# Side-chain swaps in a nanobody against UPF0102 protein JGI1_02250

The nanobody covers a helix face and a neighbouring strand edge on the bacterial UPF0102 protein JGI1_02250, a surface of hydrophobic side chains bordered by charged ones. The structures and binding effects described here may be plausible, but all are computed and none is measured.

Target: MKKDKGKIGEDIAVKFLSRKGYKILKRNYRYGHGEIDIIAMDKDVLIFVEVRMKLSDKFGSPEDSITIKKREQLKKIANAFIQMNDVNFSECRFDVIGITFKDGKFTINHIENAFQ

Starting nanobody: QVQLQESGGGLVQPGGSLRLSCAASGFTFSDEIMYWVRQAPEKGLEWVSTIFQNGSPKYYKDSVKGRFTVSRDNAKNTLYLQMNSLKPEDAAQYYCARIGFEDGTETGYFYRGQGTQVTVSS

The two are predicted to dock like this:
């Protein structure tokens, strides 16, 4: 389960994606024991988004690599979404949105095609 | 120029009630999702409640559901938190907040005011 701060991070990510012109299709899509944070569409590209947020002044980045196990889980959930929701798309991808907070300021790093 | 000013805090006994207010200026209040967050001494910020632009949907941290009610008056640029059945664990500095992006950037701010103190003691 994500902490309450993860809810705020998802709101930031949704607003960012909407400002880029993406259409938000679903938030917190659950399948089995996992979930995808945001599912969006940019024109005809279906995008599954993992949101990471860090409130640290230390080394490291919230967009650090997603484990192979997590990648396989996310792919399974994404496939379930496609099968159950009759969505039309020409391609799909997995993105990561990393959010870093410092002194009341946040910075977004949007990594397109973060994994396959 | 974004300004948020919280008020309405105070000292109450367990089981008591308080109504917090947040006066907003420097942005189009009705366009923004608004948040209540709180911070106890030596603790991190804790999300309390979310309210969407036209007053719905509303979301609450599990521990305050049924006791707290968030609301907004967009004509007065004011956000409210009605807190009932207050418990010692609710004691904290309470802040209203919004998220804003700088134009043309991937950078933004978590705007909050100075906060208002809620103290619960017998």
């Amino acid at each position: 389960m994500k902490k309450d701060k993860g809810k705020i991070g998802e709101d930031i990510a949704v607003k960012f994606l909407s400002r880029k012109g993406y259409k938000i299709l679903k938030r917190n899509y659950r399948y089995g024991h996992g979930e995808i944070d945001i599912i969006a569409m940019d024109k005809d590209v279906l995008i599954f988004v993992e949101v990471r947020m860090k409130l640290s002044d230390k080394f490291g980045s919230p967009e650090d690599s997603i484990t192979i196990k997590k990648r396989e889980q996310l792919k399974k959930i994404a496939n379930a979404f496609i099968q159950m929701n009759d969505v039309n798309f020409s391609e799909c991808r997995f993105d990561v949105i990393g959010i870093t907070f410092k002194d009341g300021k946040f910075t977004i790093n949007h990594i397109e095609n973060a994994f396959q | 120029q974004v300004q948020l000013q919280e008020s309405g805090g105070g000292l109450v006994q367990p089981g008591g009630s308080l109504r917090l207010s947040c006066a907003a200026s420097g942005f189009t209040f009705s366009d923004e999702i608004m948040y209540w967050v709180r911070q106890a001494p030596e603790k991190g910020l804790e999300w309390v409640s979310t309210i969407f632009q036209n007053g719905s949907p509303k979301y609450y941290k599990d521990s305050v559901k049924g006791r707290f009610t968030v609301s907004r008056d967009n004509a007065k640029n004011t956000l409210y938190l009605q807190m009932n059945s207050l418990k010692p664990e609710d004691a904290a500095q309470y802040y209203c907040a919004r998220i804003g992006f700088e134009d043309g950037t991937e950078t933004g701010y978590f705007y909050r005011g100075q906060g208002t103190q809620v103290t619960v003691s017998s």

Numbering is sequential along each chain, without an antibody scheme, and residues belong to the binder unless marked as the target's. Each candidate is made from, and compared with, the working design: the best so far, initially the starting nanobody.

## Candidate 1: Y35H, I99L, G104E

Together, Y35H, I99L and G104E are predicted to impair binding. Y35 in CDR1 rests on target I8 and hydrogen-bonds to target D11. In CDR3, I99 lies against target D11 and I12, while G104 grazes target R19. The shorter histidine may miss the hydrogen bond, but the candidate has no reliable pose to check.

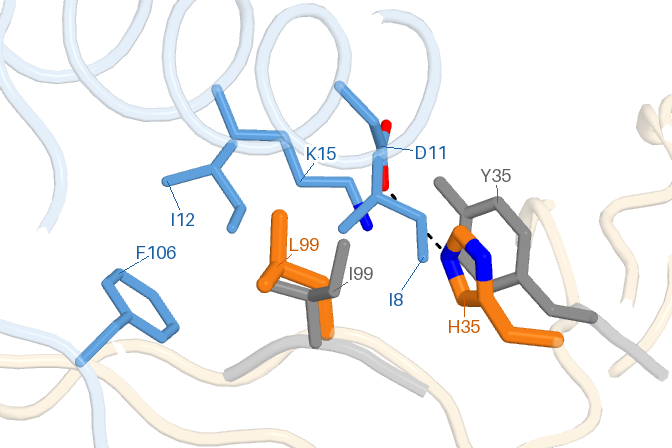
I99L and Y35H near target I8, D11 and I12, with old side chains gray, new ones orange and target residues blue. Throughout, dashed lines are the polar contacts of just the one model drawn; the text goes by what most predictions agree on, which may be fewer bonds.

## Candidate 2: F101E

F101E is predicted to impair binding. This CDR3 ring nestles among target I12, K15, F16, R19, F106 and I108. Glutamate's placement is uncertain, but burying a charge in this largely hydrophobic patch probably costs more than the basic residues repay.

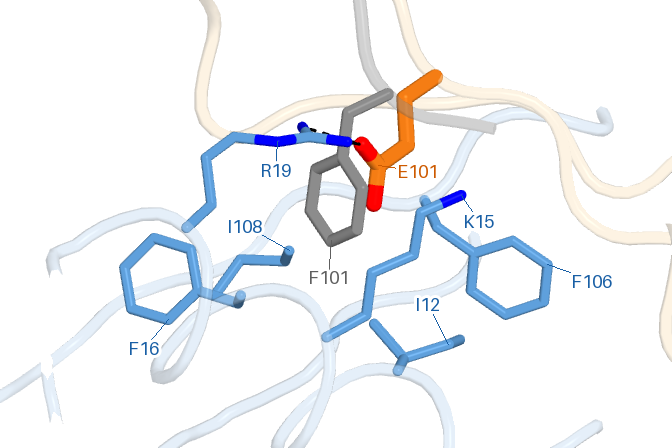
F101E among target I12, F16, F106 and I108.

## Candidate 3: Y35M, E102D, G108D

The combination of Y35M, E102D and G108D is predicted to impair binding. Methionine lacks the hydroxyl that Y35 offers target D11. In CDR3, E102 and G108 make backbone hydrogen bonds to target R19 and F106, respectively. With no dependable new pose, the responsible swap remains unknown.

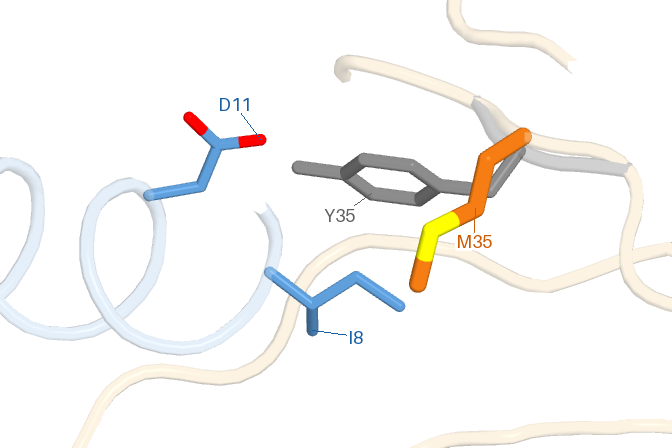
Y35M beside target I8 and D11, laid onto the earlier design's pose.

## Candidate 4: I99M

On its own, I99M is predicted to impair binding. The new contacts are unresolved, though flexible methionine may fit against target D11 and I12 less snugly than branched isoleucine.

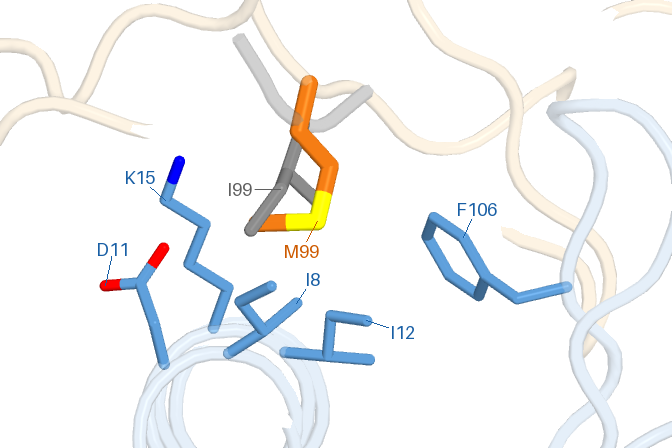
I99M near target D11, I12 and F106.

## Candidate 5: F101W

Enlarging the ring with F101W is predicted to impair binding. Tryptophan cannot be placed with confidence. Since it remains aromatic, the trouble may be its size or shape in the patch around target F16 and F106.

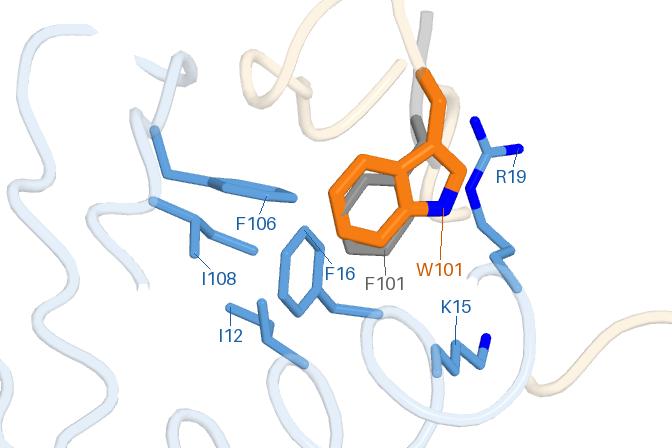
F101W among target K15, F16 and F106.

## Candidate 6: N54D, E106A, T107E

N54D, E106A and T107E are predicted to leave binding about the same, and are not kept. N54 in CDR2 has no lasting contact. In CDR3, E106 leans on target F16 and pairs its backbone with target I108, while T107 touches target K105. Backbone pairing could survive these swaps, although the new pose is uncertain.

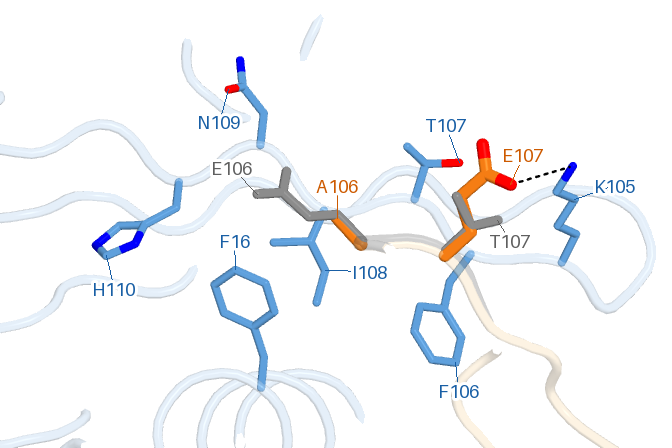
E106A and T107E near target F16, K105 and I108.

## Candidate 7: G108E

G108E is predicted to impair binding. Glycine pairs backbone to backbone with target F106 at the strand edge. No trustworthy pose emerges, but a charged side chain may crowd that pairing.

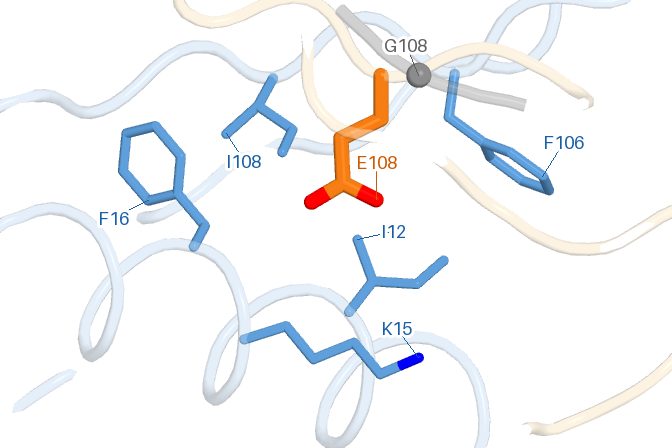
G108E near target I12, F106 and I108.

## Candidate 8: I99H

The I99H swap is predicted to impair binding. Histidine's contacts are unclear. Like methionine, it may fail to reproduce isoleucine's shape against target D11 and I12, and it is also more polar.

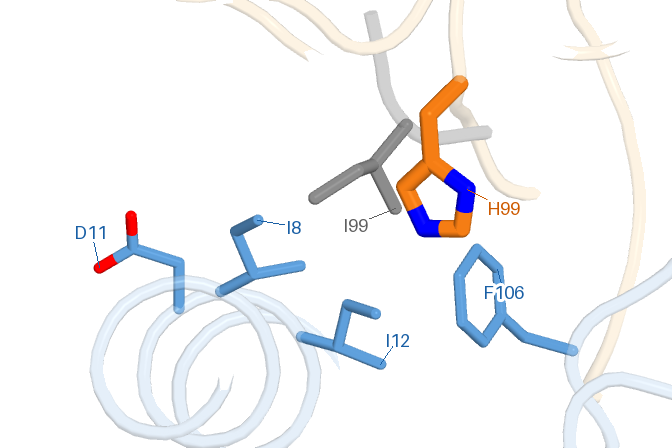
I99H beside target I8, D11 and I12.

## Candidate 9: G108V

G108V is predicted to impair binding. The pose is again doubtful, but with both valine and glutamate disfavored, pairing with target F106 may depend on glycine's small size or backbone freedom.

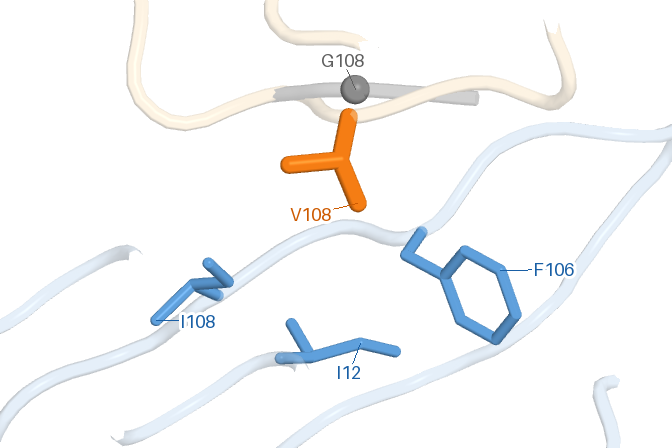
G108V beside target I12, F106 and I108.

## Candidate 10: I99W, F101W, G108L

Adding bulk through I99W, F101W and G108L is predicted to impair binding. The original residues all meet target I12 or F106, so crowding is plausible, though no reliable pose confirms it. F101W is already unfavorable alone.

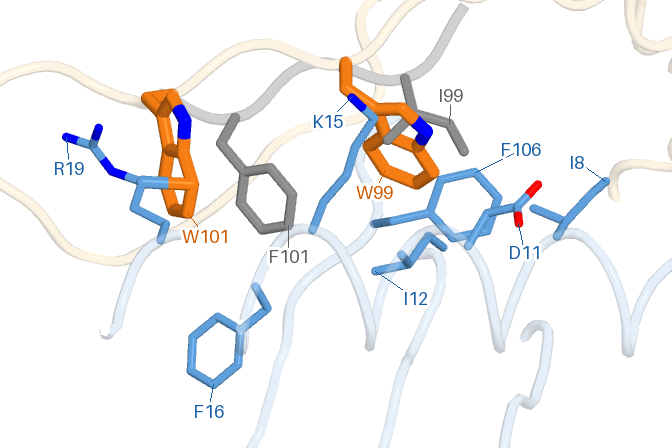
F101W and I99W near target D11, I12, F16 and F106.

## Candidate 11: G100V, E106A, F110L

The CDR3 swaps G100V, E106A and F110L are predicted to improve binding greatly, and all enter the working design. V100, like the glycine, only brushes target F106. A106 gives up target F16 but keeps the backbone bond to target I108 and now packs against it. L110 loses the phenylalanine's contacts with target I8 and F101 while retaining its backbone bond to target G104. T107 also leaves target K105.

Valine may stiffen the loop, and alanine may spare a charge beside hydrophobic residues. The contacts alone do not explain so large a gain, and no swap is isolated; E106A also appears in the neutral candidate 6.

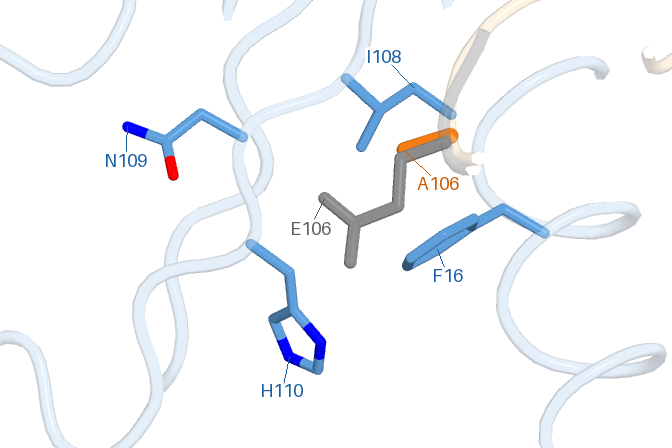
E106A near target F16 and I108.

## Candidate 12: F101L

F101L is predicted to improve binding and is carried forward. Leucine stays against target K15, F16 and F106 but releases target I12, R19 and I108. Elsewhere, framework W47 gains contact with target K5 and G6, and T50 in CDR2 hydrogen-bonds to the backbone of target G6. R98 no longer sits near the like-charged target K15, although I99 loses its backbone bond to that lysine.

A smaller hydrophobic residue may let the nanobody settle better overall, which would also fit the results for charged glutamate and bulky tryptophan.

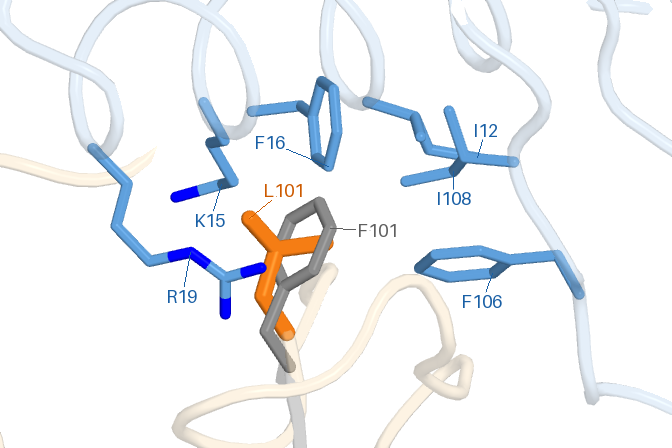
F101L among target K15, F16 and F106.

## Candidate 13: F52R, D103P, T107E

With F52R, D103P and T107E, predicted binding is essentially unchanged, so the working design stands. In CDR2, F52 lies against target R27; arginine instead forms a salt bridge with target D11 but brings positive charge near target R27. T50 loses its bond to target G6, so gains and losses may cancel. In CDR3, position 103 still skims target R19, and position 107 still meets target T107.

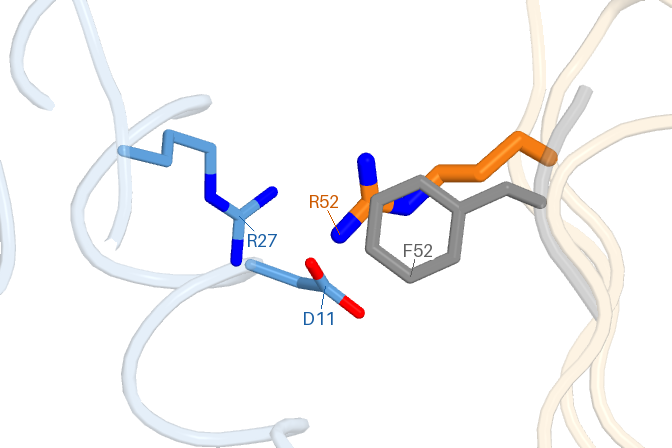
F52R with target D11 and R27.

## Candidate 14: Y35F, F52Y, I99R

Y35F, F52Y and I99R are predicted to impair binding severely. Y35F removes the hydroxyl that bonds to target D11, while F52Y adds one to the ring beside target R27. I99R puts a long, charged chain where isoleucine fits against target D11, I12, K15 and F106. Any could contribute, and the new pose is unresolved.

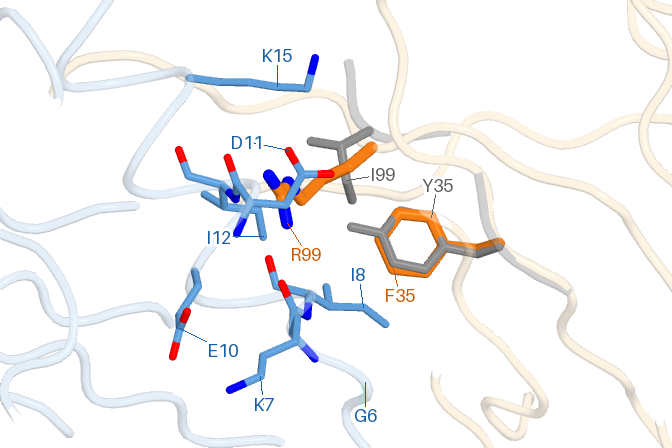
I99R and Y35F near target I8, D11 and K15, laid onto the earlier design's pose.

## Candidate 15: L101F, E102R, A106E

Combining L101F, E102R and A106E is predicted to impair binding sharply. F101 regains its wider contacts and E106 returns to target F16, but W47 loses target K5 and G6, and T50 its hydrogen bond. R102 loses the backbone bond to target R19, which it may repel. The blame cannot be divided, but more local contact need not mean a better overall fit.

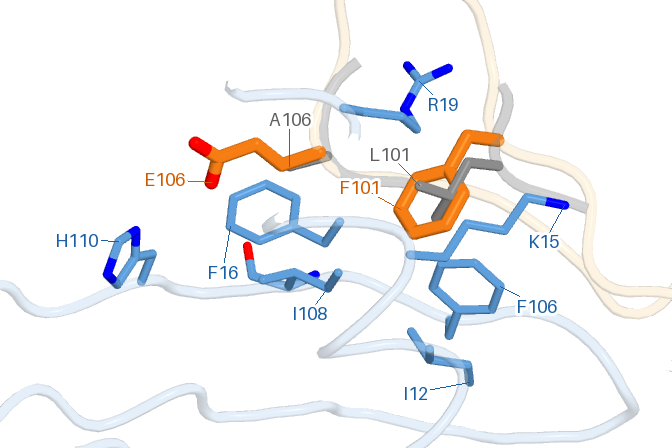
L101F and A106E near target F16, R19 and I108.

## Candidate 16: T105S

T105S is predicted to make little difference to binding and is not adopted. Either residue at this CDR3 position makes a backbone hydrogen bond to target R19, suggesting that threonine's methyl group matters little.

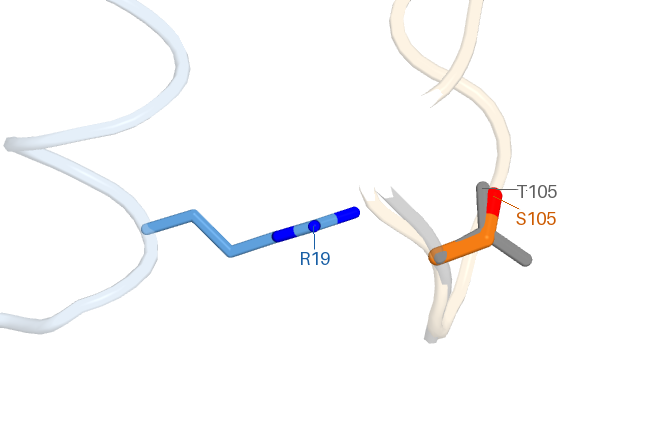
T105S beside target R19.

## The final design: G100V, F101L, E106A, F110L

Candidate 12 is the best overall. It is predicted to improve binding greatly over the start, and its interface is modelled with confidence.

Final nanobody: QVQLQESGGGLVQPGGSLRLSCAASGFTFSDEIMYWVRQAPEKGLEWVSTIFQNGSPKYYKDSVKGRFTVSRDNAKNTLYLQMNSLKPEDAAQYYCARIVLEDGTATGYLYRGQGTQVTVSS

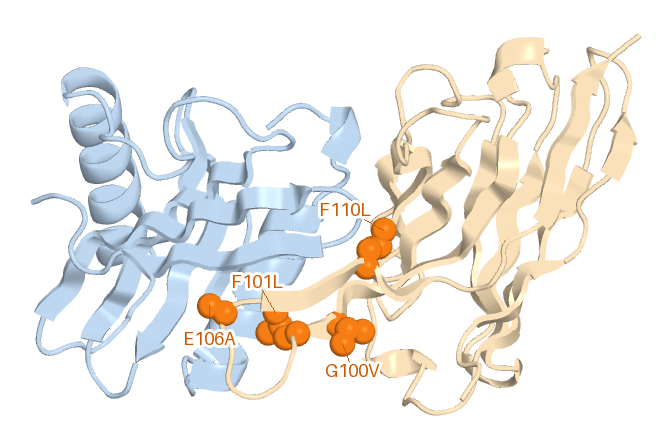
The final complex, with the target pale blue, the binder pale orange and the G100V, F101L, E106A and F110L side chains as orange spheres.

## What this target wants from a binder

The predictions favor a CDR3 that pairs with the strand edge, through backbone bonds from A106, G108 and L110 to target I108, F106 and G104. They prefer glycine at 108, and V100, A106 and L110 as a set.

Against the helix, they favor branched isoleucine at 99 and a medium-sized hydrophobic residue, leucine, at 101. Polar contacts surround this core: Y35 hydrogen-bonds to target D11, E32 forms a salt bridge with target K15, and the backbones of E102 and T105 engage target R19. W47 and T50 hold the region around target G6.

The changes to avoid, on these predictions, are glutamate or tryptophan at 101, methionine or histidine at 99, and added side chains at 108. Replacing Y35 also looks risky, although that evidence comes only from combined swaps.